The starting design was an 83-residue helical minibinder directed against glutaredoxin 2 from Actinomycetes, and it could not be placed on that target with any confidence. The structures and binding effects described here all came from computation, and none was measured.

Target sequence: MKATLGITLIGRQGCHLCEEAQNILAGVIARFAAENPLIEYVIDDVDVDSDLELRDKYSDEVPVLLINGQQVAFLKFDADRIYSRLGDFAKN

Starting binder sequence: GEYEEALAQAAFFVDLYREASPAERREIERMFEEELGKSKLRRLKKVLGMDDEIEEVFLERLAKHPDRRRELRAVVRRIRRRR

In silico complex, binder last:
């Protein structure tokens, strides 16, 4: 049975924290995929400024990480914590 | 300026909320909701439990659109004096 992880990174152009978060997330996903090779990933990068509802909800919090629609990290990302949360969602 | 004062108010809310009893927290929430609105209050509550670096960044971003701070400080001081 295959689990699918929906991973959404909400960010803003020219945002220093967003660039750092992208680098951290890319490394975490690579590590998780190597250790969990049968999981499918749907990865979406979203510009917070592309939609008024996104701006209203997330503008002060970017970068924001959603896993399967649930917010699991924002502002500064912790690689080990995100890795653990990926595992939590993969079990379900 | 206006940003620095709004930042101080937001930090003040977080510090006060951390020290408050459950009953005091409900009162603090009601007062800040009336002054700032549900959305801003929800964002302020997210700083609870953050490390200092993340908290500072988050509060700085919230300060961009400060609300009335003098009335909030008066209310907060009144709550603190009751303890």
């Amino acid at each position: 049975m295959k689990a699918t992880l929906g991973i959404t990174l909400i960010g803003r152009q020219g945002c220093h924290l967003c660039e750092e978060a992208q680098n951290i997330l890319a490394g975490v996903i690579a590590r998780f995929a190597a250790e969990n090779p049968l999981i499918e990933y749907v990865i979406d990068d979203v510009d917070v400024d592309s939609d008024l509802e996104l701006r209203d909800k997330y503008s002060d919090e970017v970068p924001v990480l959603l896993i399967n629609g649930q917010q699991v990290a924002f502002l500064k990302f912790d690689a080990d914590r995100i890795y653990s949360r990926l595992g939590d969602f993969a079990k379900n | 300026g206006e940003y620095e004062e709004a930042l101080a108010q937001a930090a003040f809310f977080v510090d006060l909320y951390r020290e408050a009893s459950p009953a005091e927290r409900r009162e603090i929430e009601r007062m800040f909701e009336e002054e700032l609105g549900k959305s801003k209050l929800r964002r302020l509550k997210k700083v609870l439990g953050m490390d200092d670096e993340i908290e500072e960044v988050f509060l700085e971003r919230l300060a961009k659109h400060p609300d009335r701070r003098r009335e909030l400080r008066a209310v907060v001081r009144r709550i603190r004096r009751r303890r």

The first mutant changed binder methionine 31 to isoleucine, valine 47 to alanine and glutamate 53 to aspartate, in helices 2, 3 and 4. Without a settled pose, none had known partners. It was predicted to engage the target less tightly than the starting design, which stayed the reference. Its own placement was also uncertain.

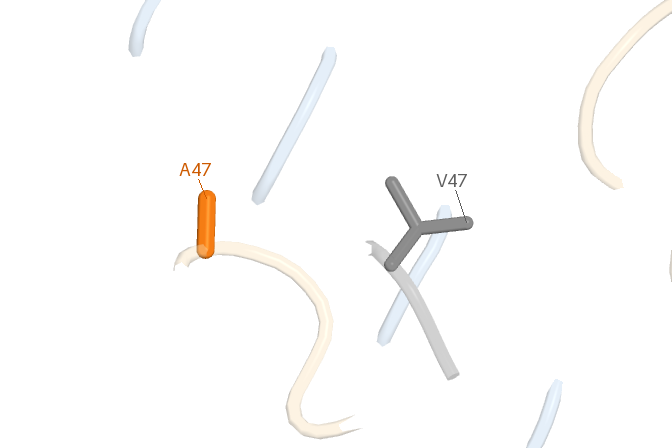
Valine 47 to alanine, with the old binder laid onto the new pose and no target residue near enough to draw; close-ups show old side chains in gray, new ones in orange and target residues in blue. Only one of the repeated predictions is pictured each time, with dashes for its possible hydrogen bonds; the text counts only contacts that most of the models share.

The second mutant took isoleucine 54 and phenylalanine 58, a turn apart on helix 4 and without assignable contacts, both to methionine. This weakened predicted binding. The flexible side chains brought no reliable pose, so no contact could explain why.

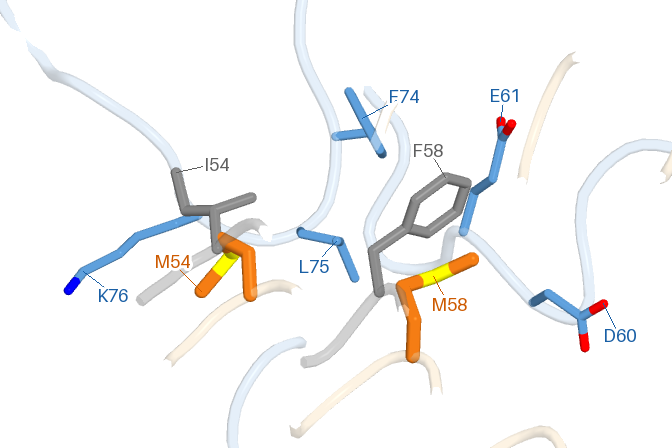
Isoleucine 54 and phenylalanine 58 to methionine, with target Asp60, Glu61, Phe74, Leu75 and Lys76.

Next, arginine 43 in helix 3 went to serine, glutamate 53 to serine and phenylalanine 58 to lysine. The computed verdict was an impaired binder, again with no defined interface.

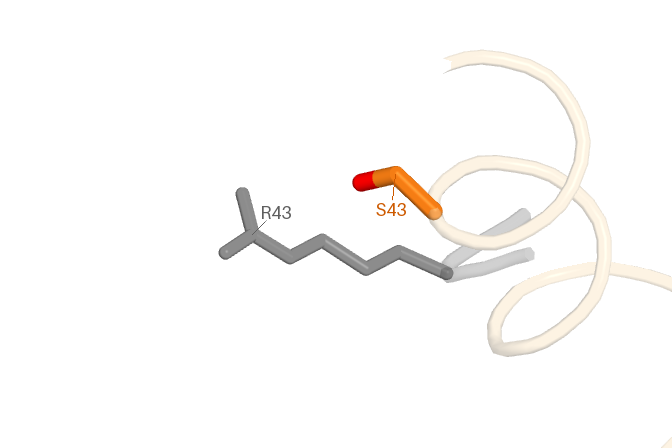
Arginine 43 to serine, with the old binder laid onto the new pose and no target residue in range.

The fourth mutant, confined to helix 4, changed isoleucine 54 to glutamate, phenylalanine 58 to tryptophan and arginine 61 to leucine. These were a predicted loss for binding, and the binder's position remained unresolved.

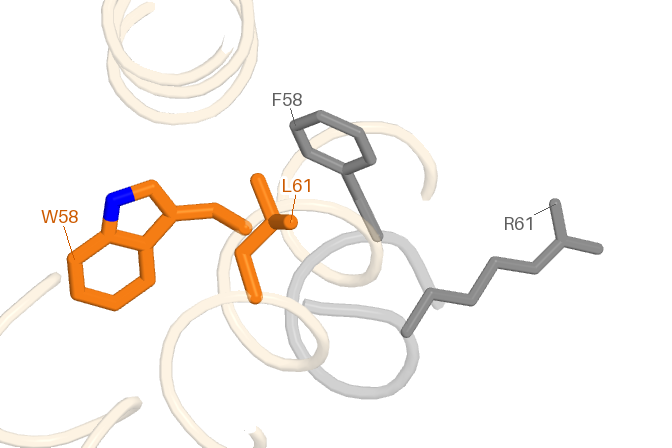
Arginine 61 to leucine and phenylalanine 58 to tryptophan, with the old binder on the new pose and no target residue nearby.

Lysine 46 to arginine, in helix 3, was then combined with glutamate 53 to lysine and phenylalanine 58 to alanine. The modelled outcome was a loss of binding. Adding positive charge while removing a ring had produced no dependable contacts.

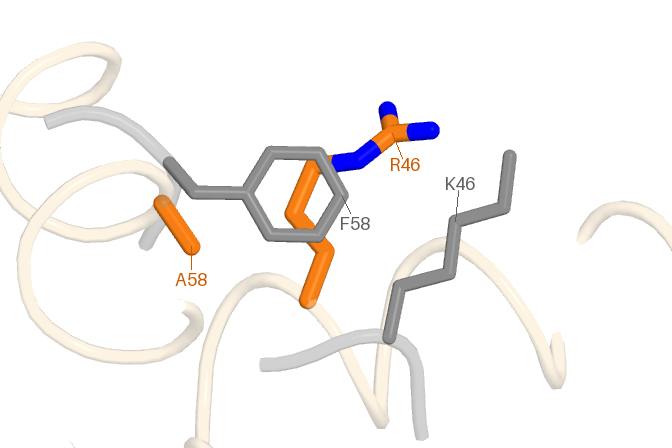
Phenylalanine 58 to alanine and lysine 46 to arginine, with the old binder on the new pose and no target residue drawn.

Another mutant paired lysine 46 to arginine with phenylalanine 58 to glutamate. It was expected to bind less tightly than the reference, and it too found no clear site. All five replacements of Phe58 had accompanied a predicted decline, though none had been made alone.

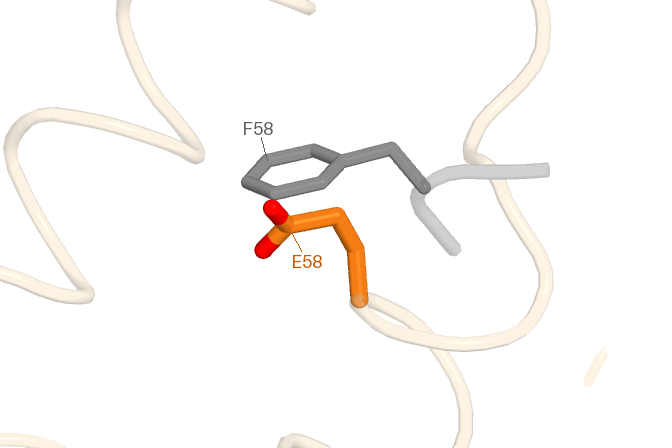
Phenylalanine 58 to glutamate, with the old binder on the new pose and no target residue in range.

The seventh mutant changed arginine 43 to lysine, isoleucine 54 to glutamate and arginine 61 to valine. Together they weakened computed binding, with no trustworthy pose to suggest a reason.

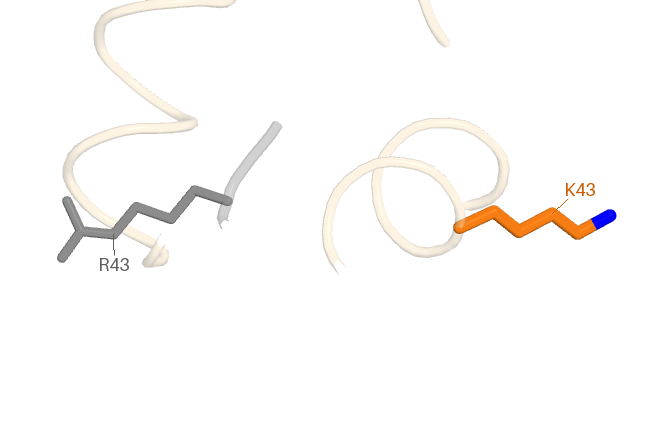
Arginine 43 to lysine, with the old binder on the new pose and no target residue nearby.

Then came arginine 43 to alanine and methionine 50 to alanine, the latter in the loop between helices 3 and 4. Neither old residue had an identifiable partner. The prediction was a greatly improved binder, and this became the reference. It had a well-defined pose, with binder Ala43 against target Asp60 and Ala50 just grazing target Phe74. Removing long side chains plausibly let the helices approach the surface. Serine at 43 had brought no such gain, but it had come with Met50 intact and Phe58 replaced, so neither alanine could be credited alone.

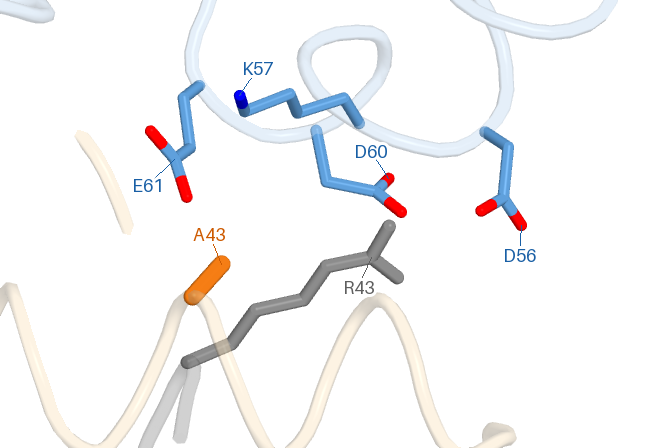
Arginine 43 to alanine, with target Asp56, Lys57, Asp60 and Glu61.

On this background, arginine 42 went to alanine, aspartate 51 to glutamate and valine 57 to serine. Binder Arg42 had hydrogen-bonded to the backbone of target Asp56, Asp51 had formed a salt bridge with target Arg81, and Val57 had rested against target Leu17, Leu75 and Lys76. The set was a large predicted loss for binding, and the pose became uncertain again. Losing a hydrogen-bond donor, lengthening the acid or putting a hydroxyl beside leucines could each have contributed.

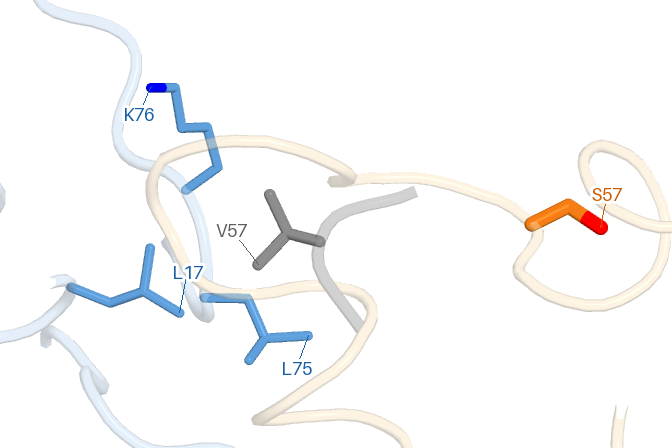
Valine 57 to serine, laid onto the earlier design's pose, with target Leu17, Leu75 and Lys76.

The next mutant changed alanine 43 to leucine, alanine 50 to lysine and valine 57 to phenylalanine, at positions facing target Asp60, Phe74 and the Leu17 patch, respectively. The outcome was a steep drop in modelled binding. No convincing pose survived, and since all three side chains had grown, crowding seemed the likeliest cause.

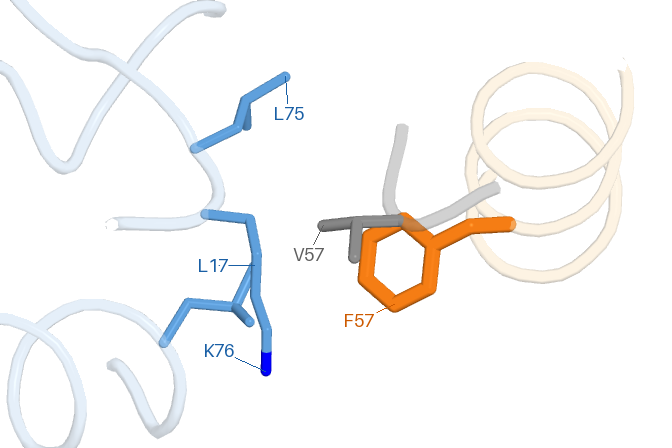
Valine 57 to phenylalanine, on the earlier design's pose, with target Leu17, Leu75 and Lys76.

Phenylalanine 13 to leucine and arginine 25 to glutamine altered helices 1 and 2, where neither residue touched the target consistently. The mutant was predicted to bind about as tightly as the reference, which was retained. The new residues made no lasting contact either, which probably explained the indifference.

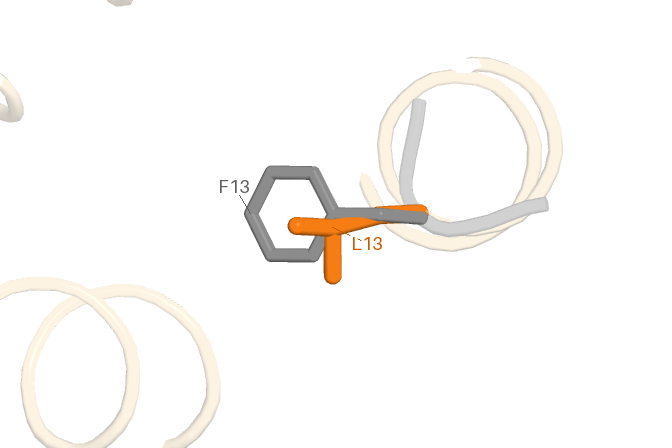
Phenylalanine 13 to leucine, with no target residue near enough to draw.

Valine 47 and alanine 50 then both went to tryptophan, and aspartate 51 to glutamine. The first two had touched target Phe74, Ala50 only lightly, while Asp51 had paired with target Arg81. These substitutions severely weakened predicted binding and left no reliable pose. Two indole rings were probably too much beside Phe74, and a neutral amide could not keep the salt bridge.

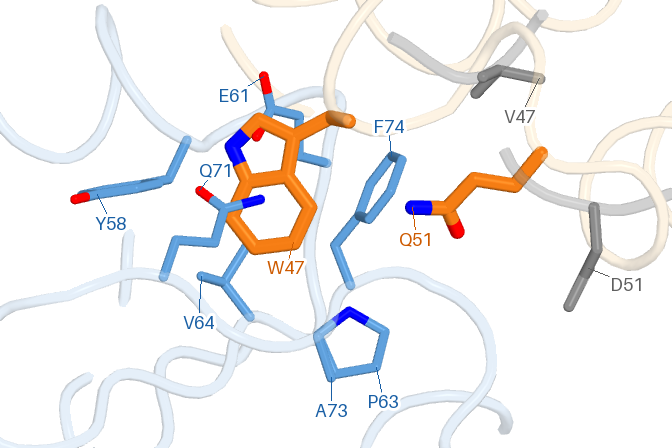
Valine 47 to tryptophan and aspartate 51 to glutamine, on the earlier design's pose, with target Tyr58, Glu61, Pro63, Val64, Gln71, Ala73 and Phe74.

The following mutant combined methionine 31 to isoleucine, valine 57 to alanine and leucine 59 to phenylalanine. Only Val57 had made steady contacts, with target Leu17, Leu75 and Lys76. The computed verdict was an improved binder, and all three substitutions passed into the new reference. Ala57 kept only Leu17, while Ile31 and Phe59 stayed out of the interface, so the contacts did not explain the gain. A small nonpolar side chain may have let helix 4 seat better, consistent with the serine and phenylalanine mutants at 57, but the other two substitutions could have acted through the binder's own packing.

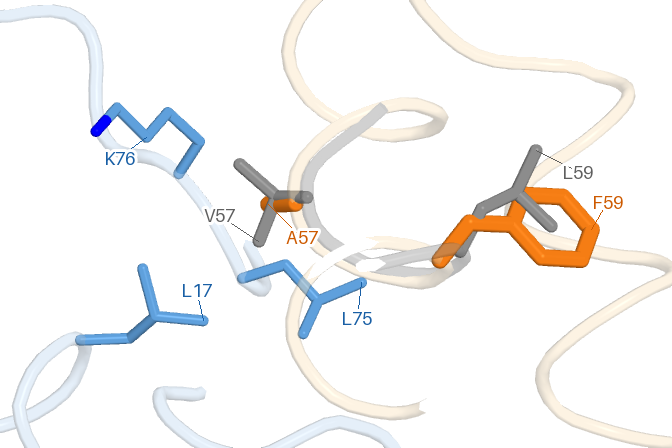
Valine 57 to alanine and leucine 59 to phenylalanine, with target Leu17, Leu75 and Lys76.

Next were alanine 50 to valine, aspartate 51 to asparagine and phenylalanine 58 to methionine. In the reference, Ala50 now sat against target Phe74, Asp51 paired with target Arg81 and Phe58 lay on target Leu75. The combination was a heavy predicted loss for binding, with no secure placement. Every mutant altering Asp51 had now fared this way, suggesting that both its charge and its length mattered, though extra bulk at 50 or the missing ring could also have been responsible here.

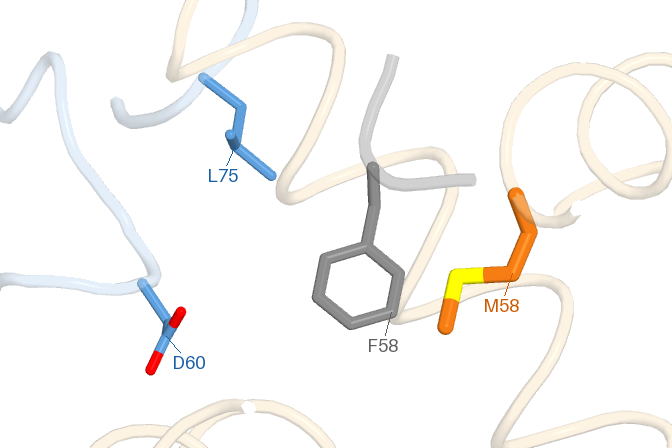
Phenylalanine 58 to methionine, on the earlier design's pose, with target Asp60 and Leu75.

Glycine 49 to leucine, at the end of helix 3, came with arginine 77 to alanine in helix 5. Neither old residue had a regular target partner. The outcome was a large loss of computed binding, and the pose was no longer defined. Contacts offered no explanation. Glycine often ends a helix with backbone angles unfavorable to other residues, so leucine may have distorted the loop carrying Ala50 and Asp51.

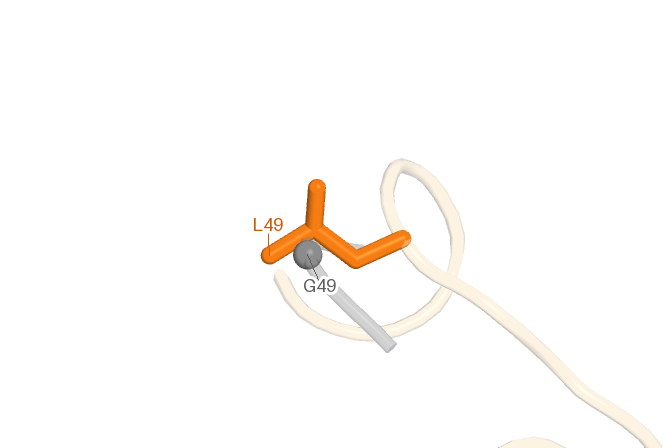
Glycine 49 to leucine, on the earlier design's pose, with no target residue in range.

Another mutant changed lysine 46 to valine and glutamate 53 to tryptophan. Binder Lys46 had lain against target Glu61 and Phe74, forming a salt bridge with the former and a hydrogen bond to target Gln71, whereas Glu53 had only brushed target Lys76. The mutant was predicted to engage the target far less tightly than the reference, and could not be placed reliably. Valine lacked both lysine's reach and its charge, a likely cause, although the tryptophan may also have interfered.

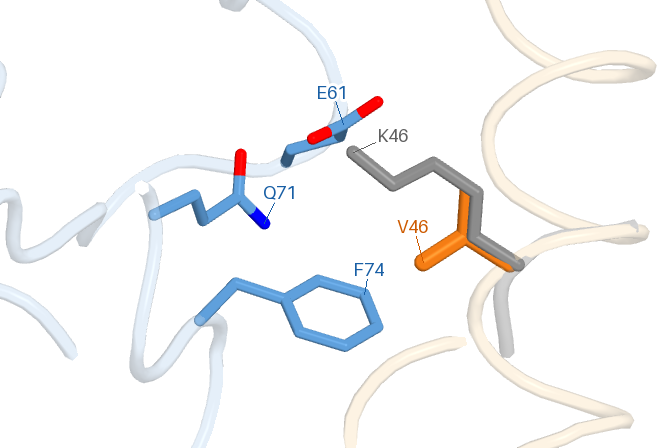
Lysine 46 to valine, on the earlier design's pose, with target Glu61, Gln71 and Phe74.

Glutamate 33 to alanine, at a helix 2 position without persistent target contact, accompanied isoleucine 54 to valine, at one touching target Phe74 and Leu75. The pair left predicted binding essentially unchanged and was not carried forward. Ala33 gained no partner and Val54 kept both, so a slightly shorter branched side chain apparently sufficed.

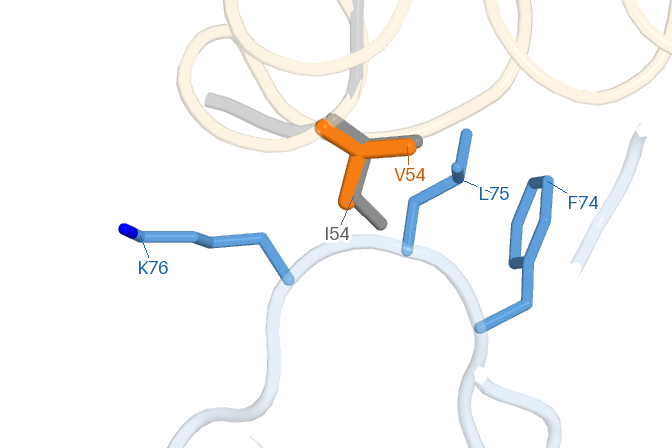
Isoleucine 54 to valine, with target Phe74, Leu75 and Lys76.

Lysine 46 to glutamate was then combined with phenylalanine 58 to methionine and arginine 61 to aspartate. Lys46 had engaged target Glu61, Gln71 and Phe74, and Phe58 had covered target Leu75. Binder Arg61 had leaned on target Leu17 and hydrogen-bonded to the backbone of target Val62. The modelled verdict was a badly impaired binder, without a credible pose. The two charge reversals probably set acids against an already acidic surface, besides removing hydrogen-bond donors.

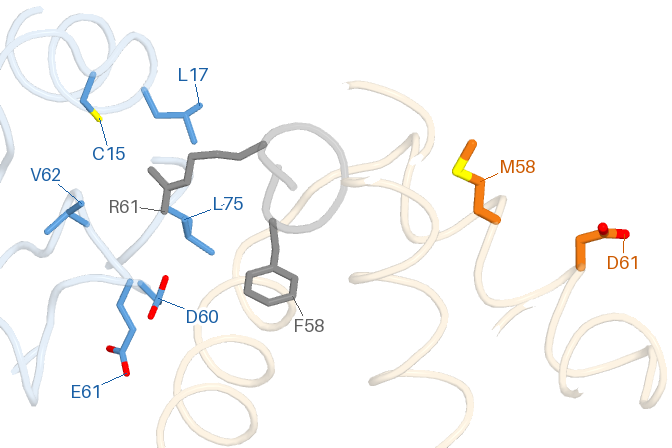
Arginine 61 to aspartate and phenylalanine 58 to methionine, on the earlier design's pose, with target Cys15, Leu17, Asp60, Glu61, Val62 and Leu75.

The best design overall therefore carried methionine 31 to isoleucine, arginine 43 to alanine, methionine 50 to alanine, valine 57 to alanine and leucine 59 to phenylalanine. It had a confidently modelled interface and was predicted to bind far better than the starting design.

Final binder sequence: GEYEEALAQAAFFVDLYREASPAERREIERIFEEELGKSKLRALKKVLGADDEIEEAFFERLAKHPDRRRELRAVVRRIRRRR

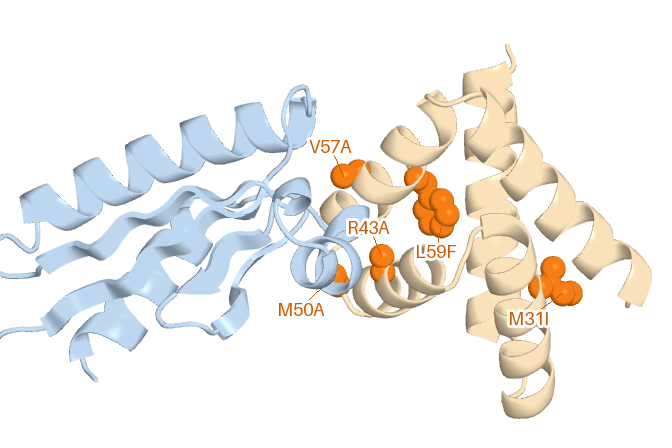
The whole final complex, with the target pale blue, the binder pale orange and side chains differing from the start as orange spheres.

Against this target, the predictions favored an interface built from binder helices 3 and 4 and their connecting loop. The target's acidic stretch called for donors and positive charge: binder Ser39 and Lys40 at Asp60, Arg42 at the Asp56 backbone, and Lys46 at Glu61 and Gln71. The nonpolar patch of target Phe74, Leu75 and Leu17 suited binder Val47, isoleucine or valine at 54, and the ring of Phe58. Binder Asp51 supplied a short acid for target Arg81, and Arg61 a long donor reaching the backbone of target Val62. Alanine was favored at 43, 50 and 57, and Gly49 seemed worth keeping. The predictions argued against bulk at 43, 47, 50 and 57, acids at 46 and 61, and replacing Asp51 or Phe58, although each preference was inferred from substitutions made in combination.